The surface this nanobody covers is a helix and a neighbouring strand of its target, a DUF3052 family protein. The helix mixes charged and hydrophobic side chains, while the strand offers backbone groups for hydrogen bonding. All structures and binding effects described here are computed, and none has been measured.

Target sequence: MTVARKMQIPDASTVVVLGAPADVDLEISGDCVVVSDPADAAQARAVVSFLVRAADLDDVAGPAISAAREDRLAWIAYPKARQLGTDLNRDVLAGLVEIRGARPVRSVSINGVWSALRFRPL

Starting nanobody: EVQLVESGGGLVQPGGSLRLSCAASGSTYSYTLKAWYRQAPGKGRELVAGIILVGITKYADSVKGRFTISRDNAKNTLYLQMNSLRPEDTAVYYCAFFVVLDSDDFSKDYWGQGTLVTVSS

The predicted pose of the binder on its target:
């Protein structure tokens, strides 16, 4: 199962991917339109934000949180323990997003460096 | 399995105070959020106050300075002190505890049955 299918990303859709490292492949279907401009996030079927530090949450993951609150497909990826100097883990990220109006509903592993949480409205 | 039971609701005059309690029983988890929500008739459920695992608190703008959330981890109990109550605070108040489980699993949320707070002359 591809990472995109684990993340429930539908075929033939617009996917906004924000902050992804160049070496991360989500295996998104070739019939999707994948873009990296946050200005496109309000119209996207799916938003995936890659976040390393809690302090950057609103800037980097704000579009994903907005998508989650509108019940569009929304994921925030974060580094696994001791990766990339992160101050995040699953529980910290979940709590920070929950007080912003979205709750985690699923957890996936992307690769050896990144995990992700899917969010929906509270 | 977790059960949440709220108590402390009732009828109070404007300007009065109430203290809500939420007792949790059953399985023990490291919850990502413990929170109070409220729902007035005909409206959606809204967050009133929350406390995340690392202790950061959040309040709805409409209750800041009047309500205080606190917890007693030894008793597995969440509290909401409500001061300077107003008629618009009238609602059913719900306690909710949230947990994220292992990778490739679904998160869980636990809700109480609610306790009614009525603020009226």
């Amino acid at each position: 199962m591809t990472v995109a299918r684990k993340m429930q990303i539908p075929d033939a859709s617009t996917v906004v991917v924000l902050g992804a490292p160049a070496d991360v492949d989500l295996e998104i279907s070739g019939d999707c339109v994948v873009v990296s401009d946050p200005a496109d996030a309000a119209q996207a079927r799916a938003v995936v934000s890659f976040l390393v530090r809690a302090a950057d949450l609103d800037d980097v993951a704000g579009p994903a949180i907005s998508a989650a609150r509108e019940d569009r497909l929304a994921w925030i990826a974060y580094p696994k323990a001791r990766q990339l100097g992160t101050d995040l883990n699953r529980d910290v990220l979940a709590g920070l997003v929950e007080i912003r109006g979205a709750r985690p509903v699923r957890s996936v592993s992307i690769n050896g460096v990144w995990s992700a949480l899917r969010f929906r409205p509270l | 399995e977790v059960q949440l039971v709220e108590s402390g609701g009732g009828l109070v005059q404007p300007g009065g105070s109430l203290r809500l309690s939420c007792a949790a029983s059953g399985s023990t988890y490291s919850y990502t959020l413990k929170a109070w929500y409220r729902q007035a008739p005909g409206k959606g459920r809204e967050l009133v106050a929350g406390i995340i695992l690392v202790g950061i608190t959040k309040y709805a703008d409409s209750v800041k300075g009047r309500f205080t959330i606190s917890r007693d981890n030894a008793k597995n109990t969440l509290y909401l002190q409500m001061n300077s109550l107003r008629p618009e605070d009238t609602a059913v108040y719900y306690c909710a505890f949230f947990v994220v489980l292992d990778s490739d699993d679904f998160s869980k949320d636990y809700w109480g049955q609610g306790t009614l707070v009525t603020v009226s002359s």

Residues are numbered sequentially along each chain, without an antibody numbering scheme. Mutations are always in the nanobody, and target residues are marked as such. At the outset, CDR2 rests on target D91 and I99 in the helix, and CDR3 runs along the strand. Each mutant is compared with the parent sequence, the best design up to that point.

What does Y31F+L33S do in CDR1?

Prediction: It ranks far worse, and the parent sequence stays. Y31 has no steady contact with the target, and L33 only grazes target E98. The mutant has no reliable pose, and the loss of such marginal contacts does not explain why.

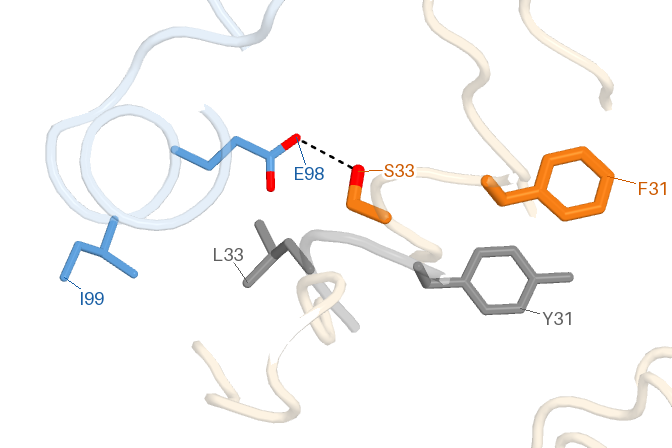
Y31F+L33S beside target E98 and I99, with old side chains gray, new ones orange and target residues blue. Each close-up shows one of several predicted models, with close polar atoms joined by dashes; the text goes by what most predictions agree on, which may be fewer bonds.

How about the positive charges of L33R+D104K?

Prediction: The pair is expected to reduce affinity sharply and is dropped. Arginine might seem a partner for target E98, and D104 in CDR3 bonds to target S107 through backbone atoms that lysine also has. Yet the model cannot place the mutant confidently, so neither possibility can be checked.

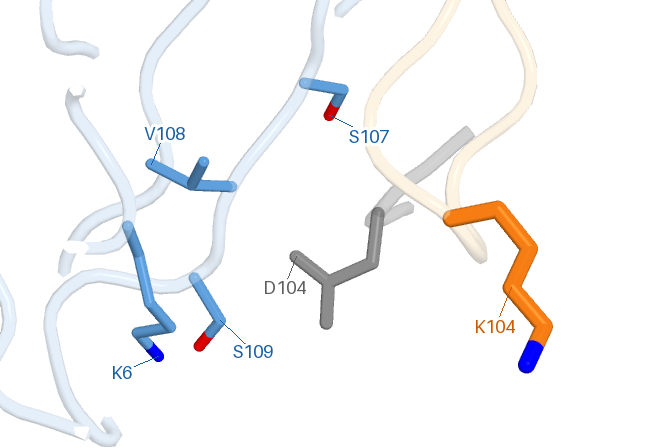
D104K near target K6, S107, V108 and S109.

Where does L33S+L53F+D104E lead?

Prediction: This mutant is far less likely to bind, by the model, and is set aside. L53 in CDR2 lies against target D91, and phenylalanine adds bulk there, while glutamate lengthens residue 104 without changing its charge. With no dependable pose, the three effects cannot be separated.

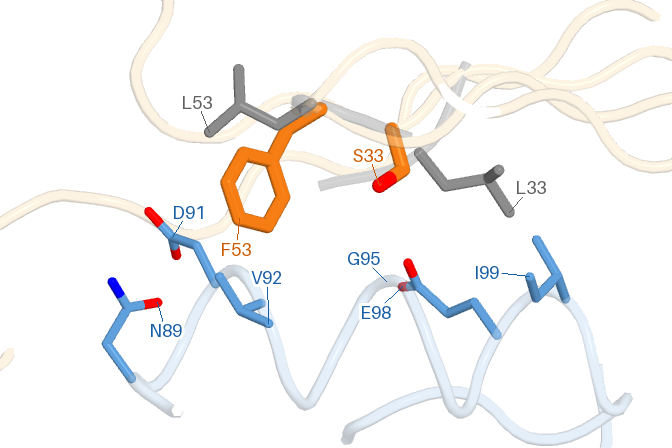
L53F and L33S on the parent's pose, near target D91, V92, G95 and E98.

What happens with L53F+K58A, both in CDR2?

Prediction: Affinity is expected to rise greatly, and this becomes the parent sequence. The pose shifts. F53 has no steady contact, while A58 still touches target I99, as lysine did. L33 and framework L47 now join it on target I99, and I52 reaches target L96. CDR3 gives up its contact with target R103 and backbone bonds to target R90 and S107. Better burial of the helix's hydrophobic side chains may outweigh those losses, though neither mutation can claim the gain alone.

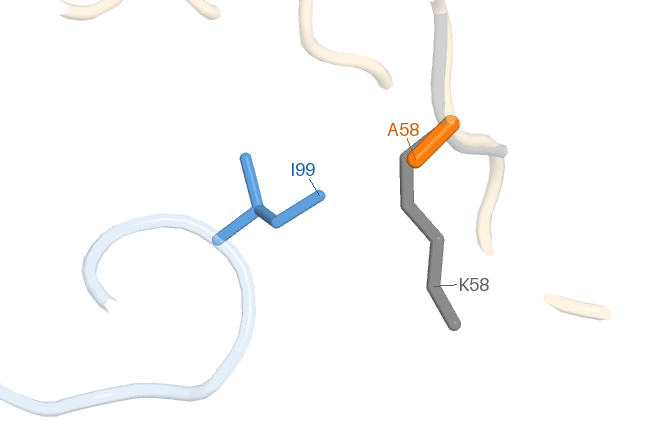
K58A beside target I99, with the parent laid onto the mutant's pose.

How does CDR3 respond to F98Y+F106M+S107N?

Prediction: The set is about neutral and is not adopted. Y98 keeps phenylalanine's contacts with target E98 and L122. F106 spans target P104 through S107 and reaches target L117, whereas methionine touches only target V105. N107 trades a backbone partner, target P104, for hydrogen bonds to target R90 and E98, and D102 loses its salt bridge to target R90. Gains and losses plausibly cancel.

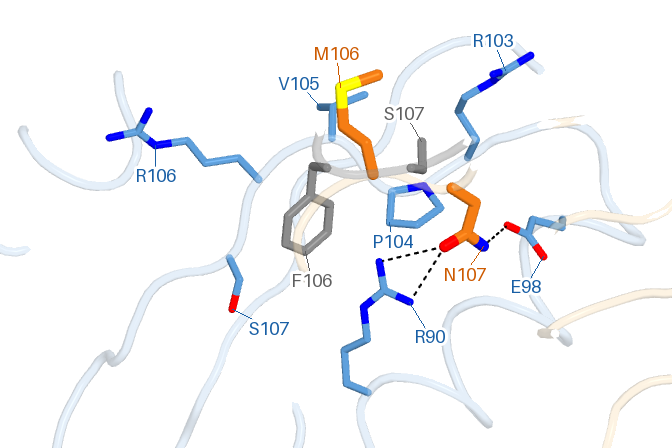
F106M and S107N near target R90, E98 and R103 through S107.

What follows from L33S+A58K?

Prediction: The combination is very harmful, so the parent sequence is unchanged. L33 lies against target E98 and I99, and A58 also touches target I99. Altering both may unsettle that hydrophobic cluster, but there is no trustworthy pose to confirm it.

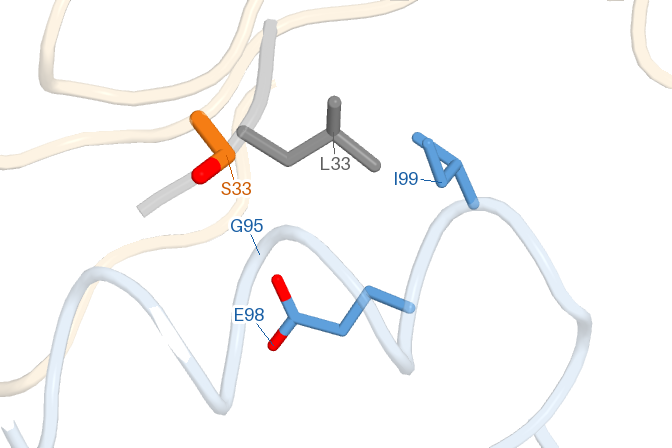
L33S on the parent's pose, near target G95, E98 and I99.

What is the effect of A58M+F98D+D102N?

Prediction: It ranks much worse and is discarded. No convincing pose emerges. Methionine enlarges the side chain next to target I99, aspartate replaces a ring with a negative charge near target E98, and asparagine removes the charge that pairs with target R90. Any of these could contribute.

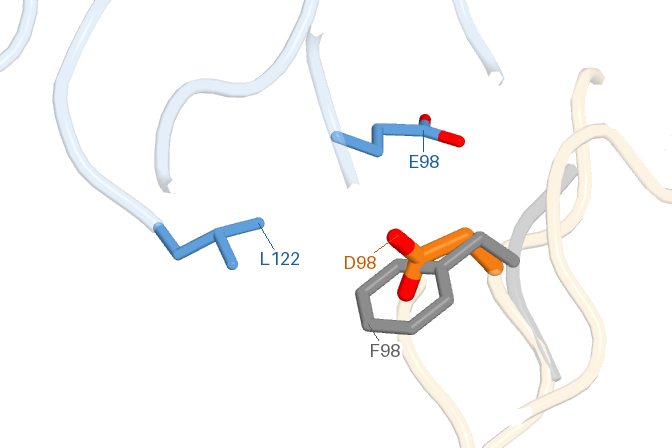
F98D on the parent's pose, beside target E98 and L122.

And L33I+D102W?

Prediction: A large loss of affinity is expected, and neither mutation is kept. Isoleucine branches closer to the backbone than the leucine that touches target E98 and I99. Tryptophan is bulky and cannot reproduce the salt bridge from D102 to target R90. The pose is uncertain, so these remain only candidate causes.

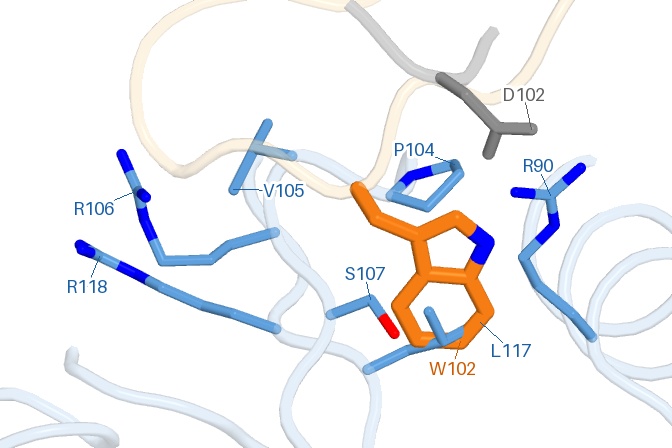
D102W on the parent's pose, near target R90, R106 and L117.

What comes of the smaller side chains in T32S+F106I?

Prediction: They are harmless but bring no clear gain, and the parent sequence remains. S32 in CDR1 keeps a hydroxyl, and with it the hydrogen bond to target E98, and still touches target D91 and A94. I106 covers target V105 through S107 but misses target P104 and L117. New contacts, from F53 to target D91 and from the V100 backbone to target R90, may compensate.

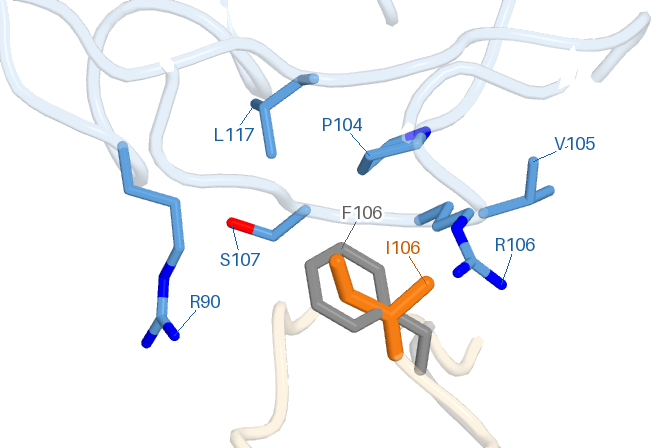
F106I near target R90, P104 through S107 and L117.

How do the hydroxyls of L33S+V100T fare?

Prediction: The mutant is more likely to bind, by the model, and becomes the parent sequence. S33 gives up leucine's contact with target I99, sits against target G95 and hydrogen-bonds to target E98. T100 in CDR3 touches target R90, as valine did. Framework Y37 gains hydrogen bonds to the backbone of target E98 and G101, and F53 meets target D91. A small polar residue may let the helix settle closer, but L33S also appears in three poor mutants, so any benefit seems to depend on its company.

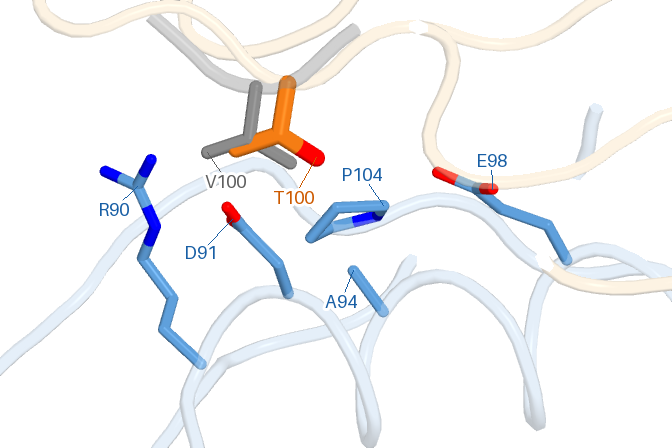
V100T near target R90, D91, A94, E98 and P104.

What does Y31F+A58K+D104E bring?

Prediction: It ranks far below the parent sequence and is left behind. Neither Y31 nor D104 holds a steady contact, while A58 touches target I99. Lysine would put a positive charge near target R100, but without a reliable pose the cause is unresolved.

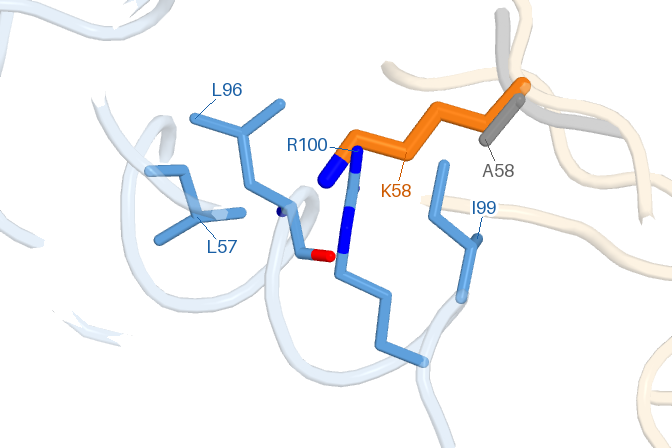
A58K on the parent's pose, near target L96, I99 and R100.

What about A58K+S103T?

Prediction: This pair is strongly harmful and is not carried forward. S103 in CDR3 has no steady partner on the target, and threonine adds just a methyl group. That draws suspicion to lysine replacing alanine beside target I99, though the model offers no confident pose and neither mutation is tested alone.

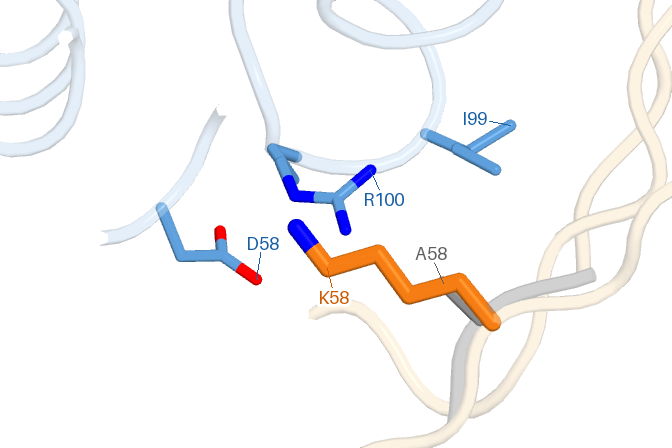
A58K on the parent's pose, near target D58, I99 and R100.

How does S33R+F98Y+F106E compare?

Prediction: Binding is much less likely, by the model, and the parent sequence holds. The mutant finds no dependable pose. Arginine may crowd the space where S33 meets target G95, and glutamate removes the ring lying along the target strand. F98Y belongs to an earlier neutral mutant, which makes it a weaker suspect.

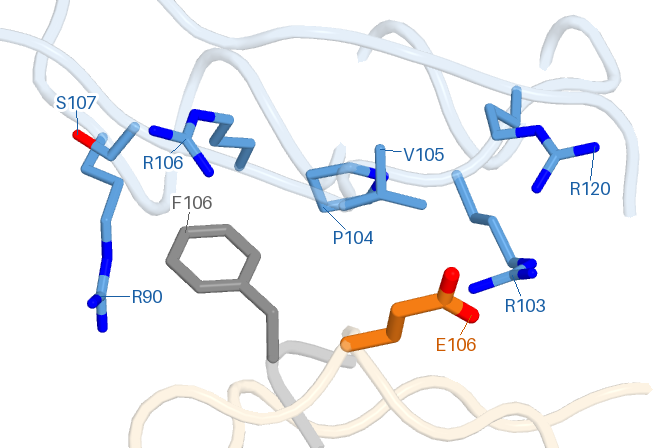
F106E on the parent's pose, near target R90 and R103 through S107.

What is the result of V54T+A58K+S103T?

Prediction: It is expected to enhance affinity, and all three mutations enter the parent sequence. In CDR2, T54 only brushes target V92, which valine packs against. K58 touches target I99 and R100, despite sharing the arginine's charge, and T103 has no steady contact. Since A58K+S103T fares badly on the same parent, V54T makes the difference in this background. The contacts do not explain how.

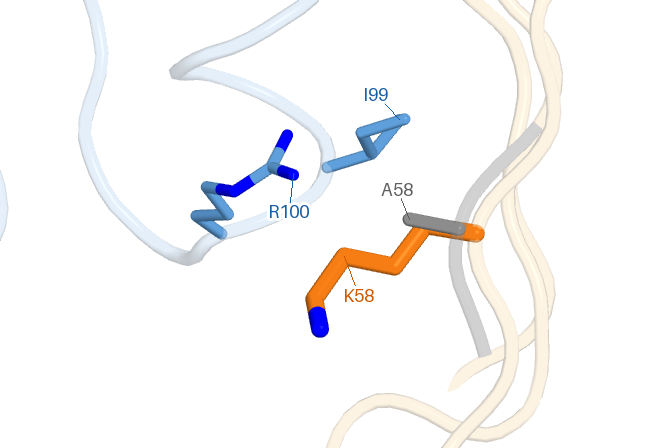
A58K beside target I99 and R100.

What do the branched side chains of S33T+K58V do?

Prediction: They are highly detrimental and are rejected. Threonine keeps the hydroxyl that could bond to target E98 but adds a methyl near target G95. Valine removes the like charge beside target R100, along with lysine's reach. Crowding or lost packing could be responsible, but the pose is too uncertain to tell.

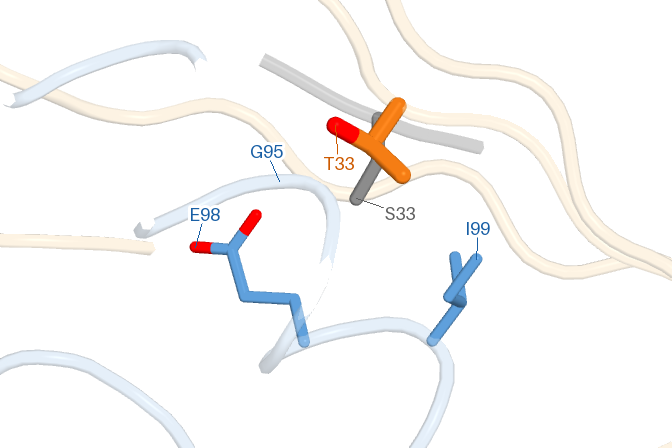
S33T near target G95, E98 and I99.

Where does I52L+D102S stand?

Prediction: It ranks far worse, leaving the parent sequence in place. I52 fits against target G95, L96 and I99, where leucine would present a different shape. Serine cannot keep the salt bridge to target R90. No reliable pose results, as with the other replacements of D102, although each comes with other mutations.

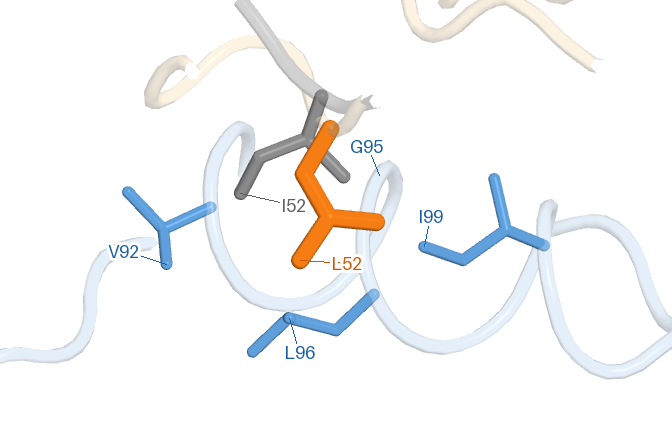
I52L on the parent's pose, near target V92, G95, L96 and I99.

What happens with two leucines, S33L+F106L?

Prediction: Affinity is expected to fall steeply, so neither is retained. L33 packs against target E98 and I99 but cannot make serine's hydrogen bond. Y37 loses its bond to the backbone of target E98, and I56 leaves target L96. L106 keeps the strand contacts but misses target L117. Other reductions at 106 occur in neutral mutants, which points tentatively to position 33.

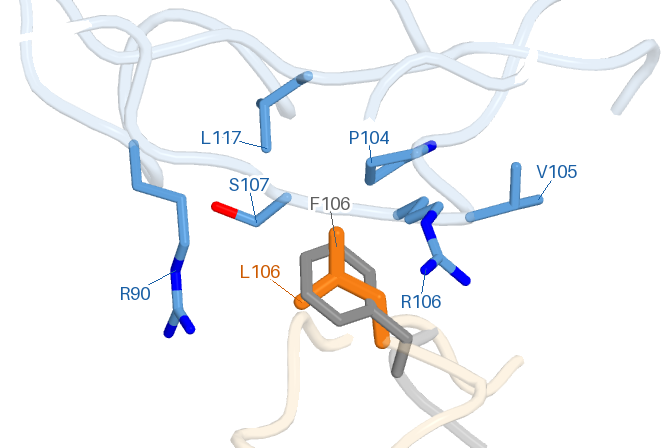
F106L near target R90, P104 through S107 and L117.

How does T32S+S33L+F53N turn out?

Prediction: It is far less likely to bind, by the model, and is not kept. S32 preserves its hydrogen bond to target E98, but L33 again displaces serine's, and Y37 again loses its bond to that residue's backbone. N53 only grazes target D91 and V92, which phenylalanine covers. A new bond from S30 to target D91 evidently does not compensate. The repeated pattern implicates S33L without isolating it.

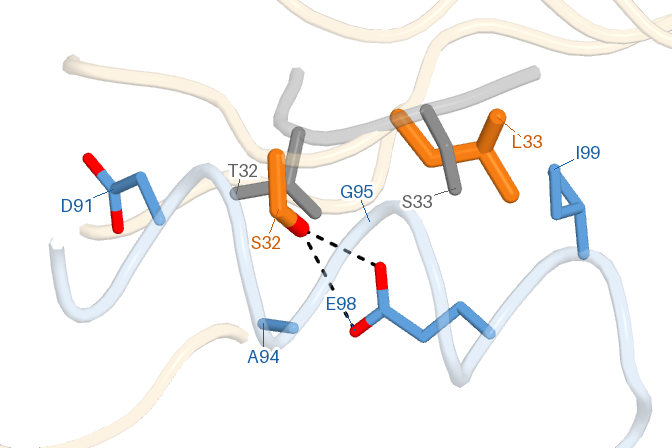
T32S and S33L near target D91, A94, G95, E98 and I99.

The best design overall is the one produced by V54T+A58K+S103T. It ranks far better than the start, and its predicted interface is confident. With lysine restored at 58, its net changes are L33S+L53F+V54T+V100T+S103T.

Final nanobody: EVQLVESGGGLVQPGGSLRLSCAASGSTYSYTSKAWYRQAPGKGRELVAGIIFTGITKYADSVKGRFTISRDNAKNTLYLQMNSLRPEDTAVYYCAFFVTLDTDDFSKDYWGQGTLVTVSS

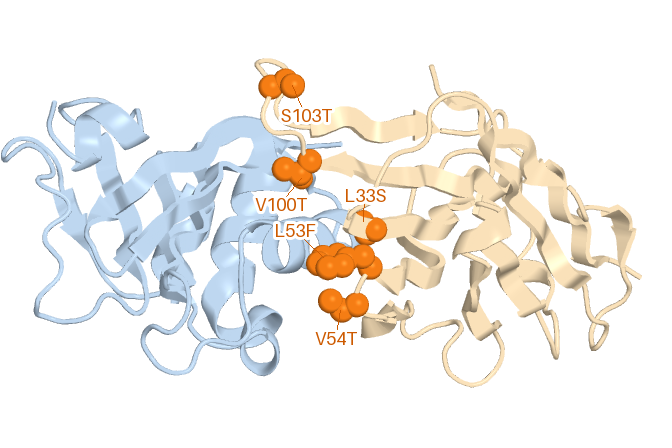
The whole final complex, with the target pale blue, the nanobody pale orange and side chains that differ from the start as orange spheres.

What, then, does this target want? The predictions favor hydrophobic cover for the helix: L47, I52, I56 and the long chain of K58 around target L96 and I99, and F53 over target D91 and V92. They favor hydroxyls at 32, 33 and 37 to engage target E98, with serine at 33 in the final setting. F98 and framework W111 cover target L122, while T100 and the negative charge of D102 meet target R90. Along the strand, S107 supplies hydrogen bonds, and position 106 appears to accept several hydrophobic side chains.

The predictions argue against enlarging S33, removing the charge at 102, or placing acids at 98 or 106, though all this comes from combined mutations. They also warn against judging a mutation apart from its neighbours: lysine at 58 appears in both poor and improved mutants, and it is favored here together with T54.